The target is the bacterial antitoxin HigA-1: MRKTKRRPVSVGEMLKVEFLEPMGITSKALAEAMGVHRNTVSNLINGGVLTAPVAIKLAAALGNTPEFWLNIQHAVDLWDTRNRYQEEAKFVKPLFVSLEQSART

The starting binder is a nanobody (VHH): EVQLLESGGGEVQPGGSLRLSCAASGFTLSNYLMSWYRQAPGKQREWVSHIFPFGSTIYAESVKGRFTISRDNAKNTLYLQMSSLRAEDTAVYYCARSRILEQEYEKVWGQGTLVTVKP

This is the structural model for those sequences.
């Protein structure tokens, strides 16, 4: 990660700040539109992980695409994973030598 | 530095049309969730429309079918085409940028452009 970057916005933060609050939609109303228990929405708002089935319902309710939401979740997952396993990846041996392998002669 | 600058406001008769522009600088507009908001005198700022990085759009119920959000990625500019204007559309209109990927959440606002719909 770059030193000036922070953890990406979560699905829940995006949902709350850009959709629920400005549109005046409660978590309960969104859950009803999605056909899910209100805990599904509250768990997302509290930082819970978005799954693909929930993303489909969320996008249908809000009029966008599942990819919008899943890309947000993917960015968070990648950031968290890089921070946890960055040193381990340094010990991985590449299966293929780079284009600079021609300099081995 | 990140900046948003709205223009295109003015006076218009009911049923008329206006196109608002929002010039973005310091970032690539198409990478972000971009929005229009408005604030009428004595009222809270209200959401008007979103355009997503993939290009899909959503609208507040009060403006559906009358307003169209769009962008020109080459000019790095956001637009709001307003038609069938009504007295209740009178407000200061703001464009906004919301972070979608990577960096800290930070909402950026323009200075606003006034739209007045007169009898």
């Amino acid at each position: 990660m770059r030193k000036t970057k922070r953890r990406p916005v979560s699905v829940g933060e995006m949902l709350k700040v850009e959709f629920l609050e400005p549109m005046g939609i409660t978590s309960k109303a969104l859950a009803e539109a999605m056909g899910v228990h209100r805990n599904t929405v509250s768990n997302l708002i509290n930082g819970g992980v978005l799954t693909a089935p929930v993303a489909i319902k969320l996008a249908a309710a809000l009029g966008n695409t599942p990819e919008f939401w899943l890309n947000i979740q993917h960015a968070v997952d990648l950031w968290d994973t890089r921070n946890r396993y960055q040193e381990e990846a340094k010990f991985v041996k590449p299966l293929f030598v780079s284009l600079e392998q021609s300099a081995r002669t | 530095e990140v900046q948003l600058l709205e223009s295109g406001g003015g006076e218009v008769q009911p049923g008329g049309s206006l196109r608002l522009s929002c010039a973005a600088s310091g970032f690539t507009l198409s990478n972000y969730l971009m929005s229009w908001y408005r604030q009428a005198p004595g009222k809270q700022r209200e959401w008007v429309s979103h355009i997503f990085p993939f290009g899909s759009t959503i609208y507040a119920e009060s403006v559906k079918g009358r307003f169209t959000i769009s962008r020109d990625n080459a000019k790095n500019t956001l637009y709001l085409q307003m038609s069938s204007l009504r007295a209740e559309d009178t407000a200061v209109y703001y464009c906004a940028r919301s972070r979608i990927l990577e960096q800290e959440y930070e909402k950026v606002w323009g200075q606003g452009t006034l739209v007045t719909v007169k009898p």

The site combines helical target residues, including Met14, Glu18, Phe19, Pro22, Met23 and Phe68, with loop residues Arg6 to Val9 and Gly63 to Thr65. Numbering runs sequentially along each chain and follows no antibody scheme.

In the starting nanobody, framework residues Tyr37 and Trp47 cover target Pro22, and Leu33 of CDR1 rests on target Glu18 and Phe19. CDR2 meets the target's aromatic pair, Phe19 and Phe68, while the target residues reached by CDR3 include Arg6, Val9 and Glu18. Each candidate is made from and compared with the parent sequence, meaning the best design so far. All structures and binding outcomes here are computed, and none has been checked by experiment.

## Candidate 1: position 99

The substitution is arginine 99 to aspartate, in CDR3, where the arginine only grazes target Val9 and Met14. Per the model, it probably leaves recognition of the target intact, and the parent sequence stays.

Asp99 forms a salt bridge with target Arg2, and binder His50 and Gln103 gain hydrogen bonds to target Glu18 and Arg7, respectively. Some packing on target Phe19, Pro22 and Asn64 is lost, so the changes may cancel.

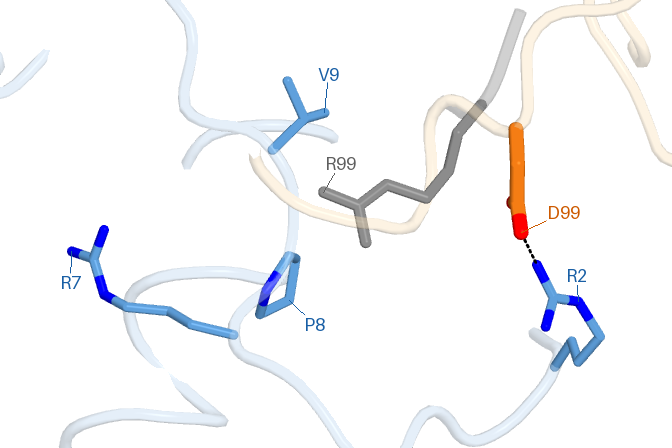
Arginine 99 (gray) to aspartate (orange), with target Arg2, Arg7, Pro8 and Val9 in blue. Dashes in these pictures mark polar contacts in a single prediction; the text counts only contacts that most of the models share.

## Candidate 2: positions 53 and 104

This candidate pairs proline 53 to glycine in CDR2 with glutamate 104 to valine in CDR3. The proline lies against target Phe68, and the glutamate forms a salt bridge with target Arg6. Put simply, the pair is predicted to make the binder stick less tightly.

The model cannot place this binder reliably. Glycine removes a packing ring and valine removes a charge, and either could be responsible.

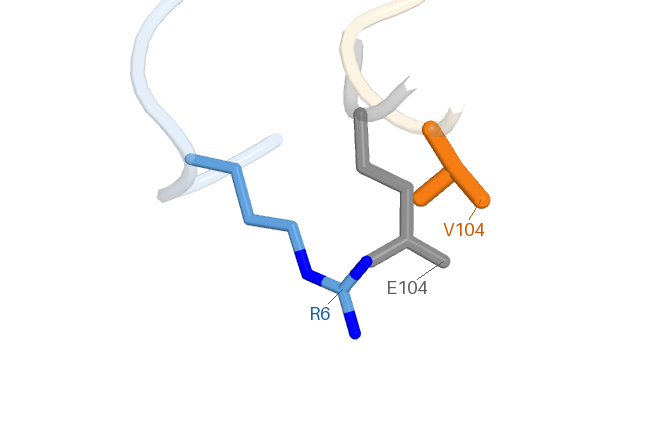
Glutamate 104 to valine, with target Arg6.

## Candidate 3: position 50

Histidine 50 to threonine alters a CDR2 residue that hydrogen-bonds to the backbone of target Glu18 and leans on Phe19. According to the structural model, the substitution decreases binding.

No dependable complex emerges. Threonine can also form hydrogen bonds, but it may be too short to reach the same backbone.

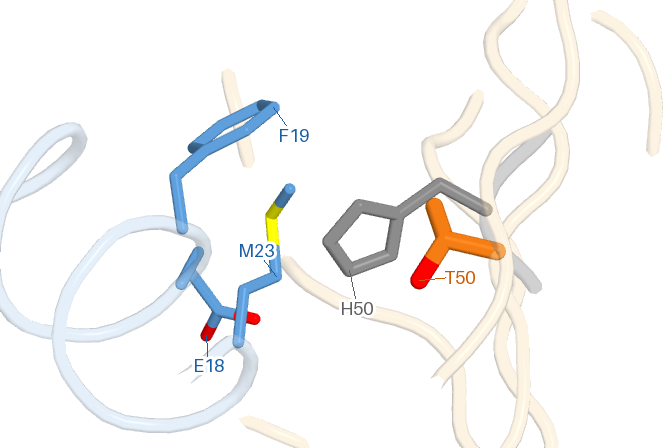
Histidine 50 to threonine, with target Glu18, Phe19 and Met23.

## Candidate 4: position 102

Glutamate 102 to methionine replaces a CDR3 residue in light contact with target Arg6, Arg7 and Pro8. Per the model, this probably impairs recognition.

The new contacts are uncertain. An arginine-rich loop plausibly prefers a polar neighbor to a hydrophobic one.

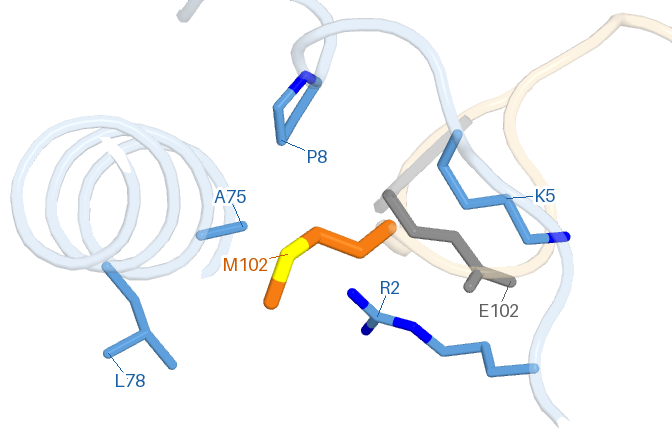
Glutamate 102 to methionine, with target Arg2, Lys5, Pro8, Ala75 and Leu78.

## Candidate 5: positions 98 and 104

CDR3 takes serine 98 to aspartate together with glutamate 104 to aspartate. The serine sits against target Glu18 and hydrogen-bonds to it, while the glutamate pairs with target Arg6. In short, the binder is expected to hold the target less tightly.

Its placement is unresolved. Asp98 could repel target Glu18, and the shorter Asp104 could struggle to reach Arg6, but the two effects cannot be separated.

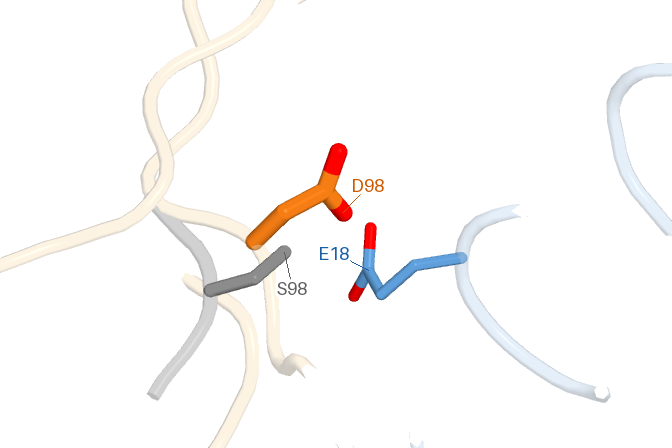
Serine 98 to aspartate, with the candidate laid onto the parent's pose and target Glu18 shown.

## Candidate 6: position 98

Serine 98 to arginine changes the same hydrogen-bond partner of target Glu18, this time alone. According to the structural model, binding decreases.

The model settles on no clear arrangement. Although arginine complements glutamate in charge, its long side chain may not fit where serine does.

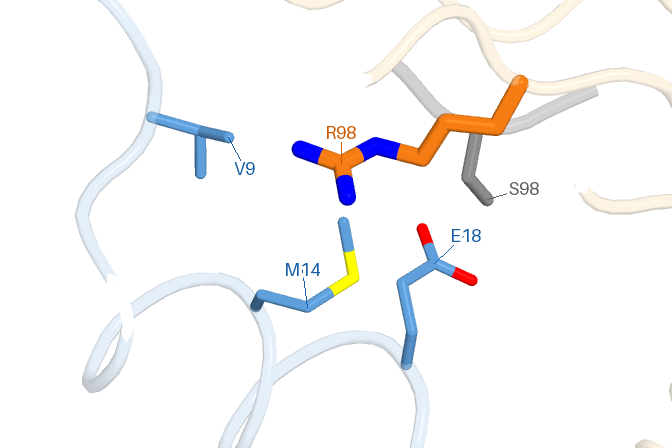
Serine 98 to arginine, with target Val9, Met14 and Glu18.

## Candidate 7: position 52

Phenylalanine 52 to methionine replaces a CDR2 ring that touches target Phe19, Asn64 and Phe68. Per the model, this probably enhances recognition, and the candidate becomes the parent sequence.

Met52 keeps target Asn64 and Phe68 but gives up Phe19, so the contacts alone do not explain the gain. A flexible, unbranched side chain may settle here more easily than a rigid ring.

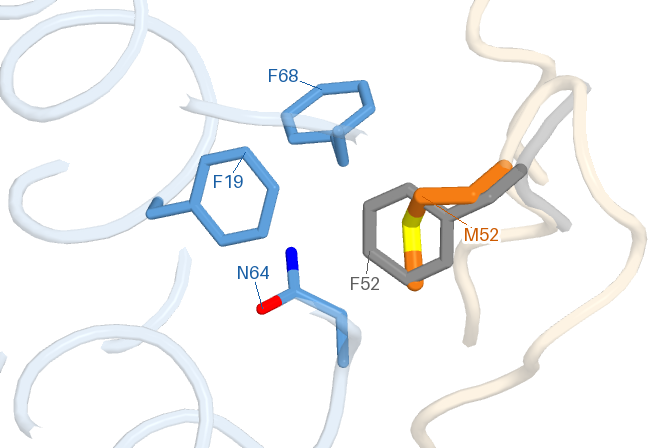
Phenylalanine 52 to methionine, with target Phe19, Asn64 and Phe68.

## Candidate 8: position 98

Serine 98 to isoleucine is made in the Met52 parent, at the CDR3 position first seen bonding to target Glu18. Put simply, the modelled binder sticks less tightly.

No contacts can be assigned with confidence. Isoleucine lacks the hydroxyl and brings branched hydrocarbon next to a charged group, either of which may be costly.

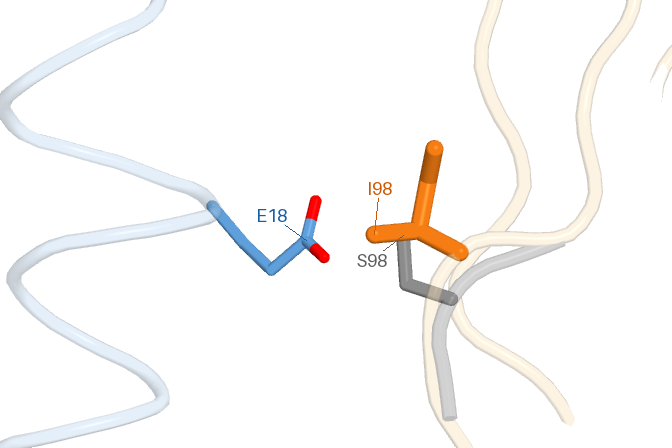
Serine 98 to isoleucine, with target Glu18.

## Candidate 9: position 98

Serine 98 to histidine puts a polar ring in place of the hydroxyl near target Glu18. According to the structural model, this greatly decreases binding.

The bound geometry is uncertain. Histidine can form hydrogen bonds, yet it shares greater bulk with the other replacements here, which suggests limited room.

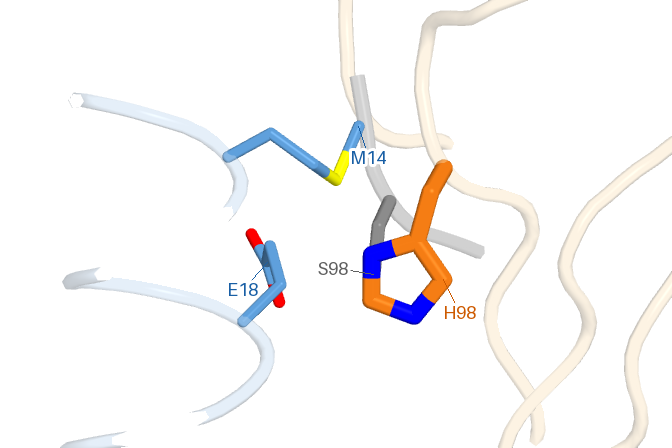
Serine 98 to histidine, with target Met14 and Glu18.

## Candidate 10: position 53

Proline 53 to valine exchanges the CDR2 residue resting on target Phe68 for one of similar size. Per the model, this probably impairs recognition severely.

The model finds no trustworthy placement. Since valine is also hydrophobic, proline's ring shape or its restraint on the loop backbone may be what matters.

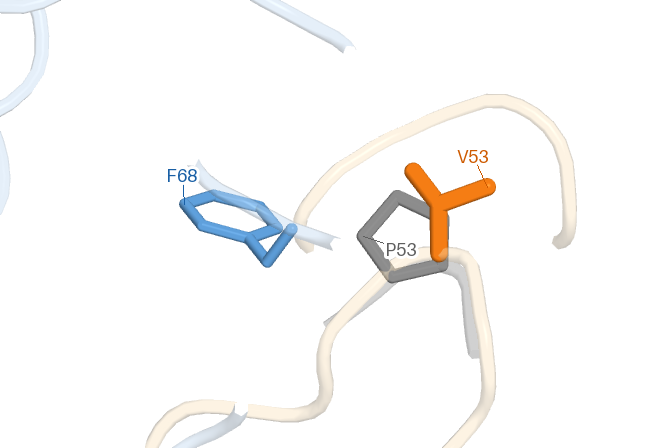
Proline 53 to valine, with target Phe68.

## Candidate 11: position 52

Methionine 52 to threonine changes the CDR2 side chain lying against target Asn64 and Phe68. In plain terms, the predicted grip on the target loosens.

Thr52 retains only target Phe68. Binder Phe54 and Ser56 pick up contacts with target Phe68 and Asn64, respectively, while binder Tyr105 loses a hydrogen bond to target Glu18. The short, branched threonine seems to fill the space less well, despite its neighbors' adjustments.

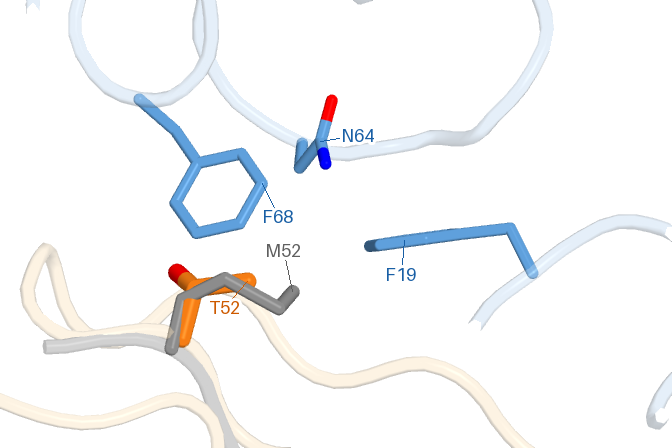
Methionine 52 to threonine, with target Phe19, Asn64 and Phe68.

## Candidate 12: position 52

Methionine 52 to leucine offers target Asn64 and Phe68 a different hydrophobic partner. According to the structural model, binding decreases sharply.

The complex is too uncertain to interpret. Leucine is close to methionine in size but branched, so shape appears to count for more than hydrophobicity alone.

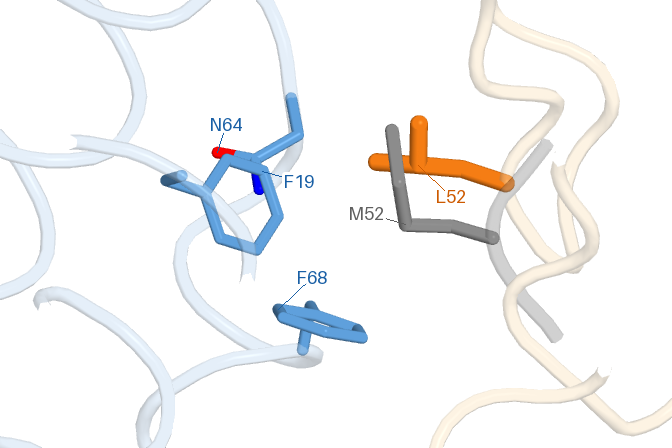
Methionine 52 to leucine, with target Phe19, Asn64 and Phe68.

## Candidate 13: positions 99 and 102

Arginine 99 to glycine accompanies glutamate 102 to serine in CDR3. In the current parent, the arginine has no stable target contact, while the glutamate lies against target Arg7 and forms a salt bridge with it. Per the model, the pair probably enhances recognition, and both substitutions enter the parent sequence.

Ser102 hydrogen-bonds to the backbone of target Arg7, including through its own backbone, and packs against target Val9. Gly99 only brushes target Val9 and Met14. Serine may let the two backbones approach, and glycine may help the loop bend, but neither can be credited alone.

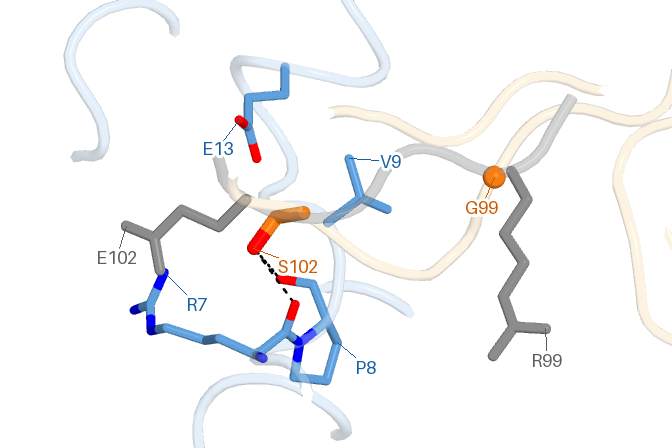
Glutamate 102 to serine and arginine 99 to glycine, with target Arg7, Pro8, Val9 and Glu13.

## Candidate 14: position 102

Serine 102 to tryptophan replaces the residue now bonded to target Arg7 and touching Val9. Put simply, the binder is predicted to stick less tightly.

Trp102 loses those contacts and merely skims target Arg2 and Pro8, although binder Glu104 gains packing against target Arg6. The large ring probably keeps the backbones apart.

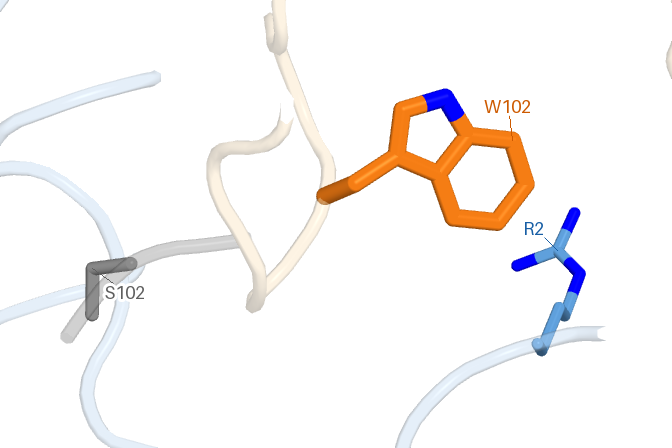
Serine 102 to tryptophan, with the parent binder laid onto the new pose and target Arg2 shown.

## Candidate 15: position 54

Phenylalanine 54 to leucine changes a CDR2 residue that rests on target Glu67. According to the structural model, this increases binding, and Leu54 joins the parent sequence.

The leucine makes only glancing contact with target Glu67 and Asn71, so no new interaction accounts for the gain. A smaller side chain may simply be easier to accommodate beside these polar residues.

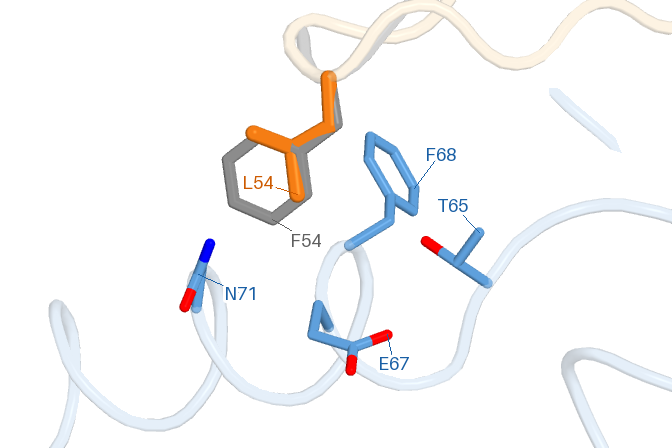
Phenylalanine 54 to leucine, with target Thr65, Glu67, Phe68 and Asn71.

## Candidate 16: positions 33 and 100

Leucine 33 to methionine in CDR1 comes with isoleucine 100 to methionine in CDR3. The leucine contacts target Glu18, Phe19 and Phe68, and the isoleucine shares a backbone hydrogen bond with target Val9. Per the model, the pair probably impairs recognition.

Met33 keeps the same partners. Met100 spreads across target Val9, Glu13, Met14, Val17 and Glu18 but lacks the backbone bond. That bond may be worth more than the added packing, though Met33 could also contribute to the loss.

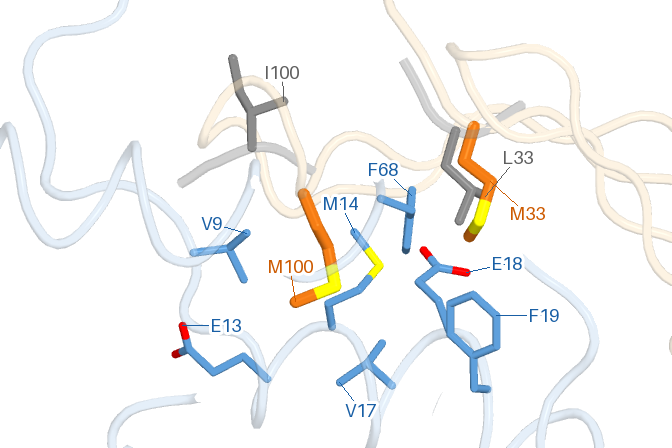
Leucine 33 and isoleucine 100 to methionine, with target Val9, Glu13, Met14, Val17, Glu18, Phe19 and Phe68.

## Candidate 17: position 101

Leucine 101 to isoleucine moves the branch point of a CDR3 side chain that leans on target Arg6. In short, the binder is expected to stick about as before, and the parent sequence keeps leucine.

Ile101 touches the same arginine, suggesting that this contact accepts either shape.

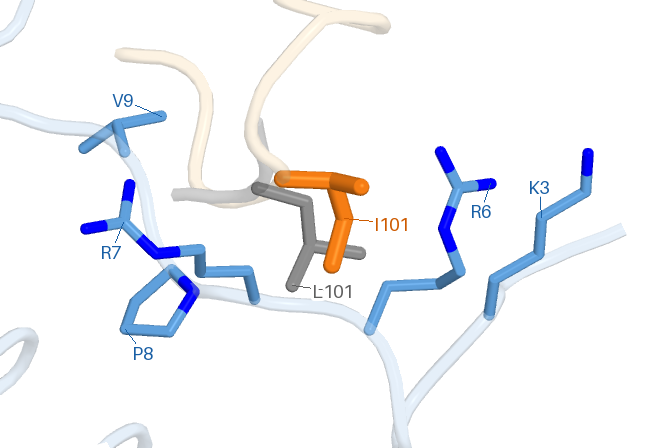
Leucine 101 to isoleucine, with target Lys3, Arg6, Arg7, Pro8 and Val9.

## Candidate 18: position 102

The substitution is serine 102 to phenylalanine. In this parent, the serine lies against target Arg7, pairs with it backbone to backbone, and hydrogen-bonds to target Glu13. According to the structural model, binding decreases greatly.

Phe102 is left with a faint contact to target Pro8. Binder Ile100 also loses its backbone bond to target Val9, and binder His50 its packing against target Glu18. As with tryptophan, a bulky ring seems to disrupt the close pairing of the loops.

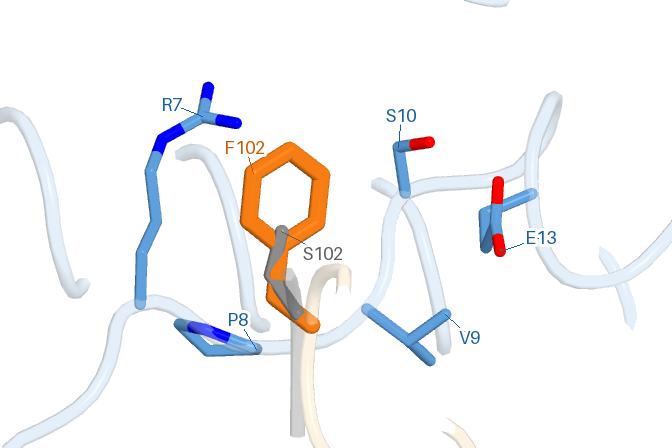
Serine 102 to phenylalanine, with target Arg7, Pro8, Val9, Ser10 and Glu13.

## The best design and what the target favors

The best design overall is candidate 15: EVQLLESGGGEVQPGGSLRLSCAASGFTLSNYLMSWYRQAPGKQREWVSHIMPLGSTIYAESVKGRFTISRDNAKNTLYLQMSSLRAEDTAVYYCARSGILSQEYEKVWGQGTLVTVKP

It carries phenylalanine 52 to methionine, phenylalanine 54 to leucine, arginine 99 to glycine and glutamate 102 to serine. Its predicted binding is far better than that of the start, and its interface is modelled with confidence.

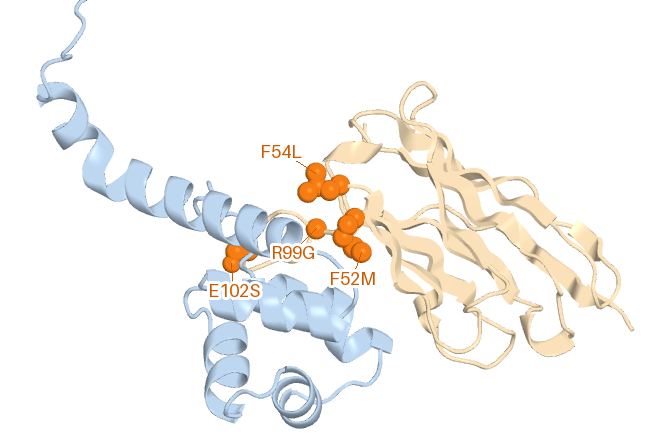
The final complex, with the target in pale blue, the binder in pale orange and side chains that differ from the start as orange spheres.

The predictions favor hydrophobic cover over target Phe19, Pro22, Met23 and Phe68, supplied by binder Leu33, Tyr37, Trp47, Met52, Pro53 and Ile58. Within CDR2, they prefer unbranched methionine at 52, proline at 53 and leucine over phenylalanine at 54.

Around target Glu18, the preferred model uses polar partners: binder His50 bonds to its backbone, Tyr105 adds a hydrogen bond and Lys107 a salt bridge. Along the target's Arg6 to Val9 loop, the predictions favor backbone pairing through binder Ile100 and a small, polar Ser102, accompanied by Gly99. Binder Glu104 and Glu106 complement the charge of target Arg6, and either leucine or isoleucine serves at 101.

The predictions argue against larger side chains at binder position 98, bulky hydrophobic ones at 102, threonine at 50, leucine or threonine at 52, and replacing the proline at 53.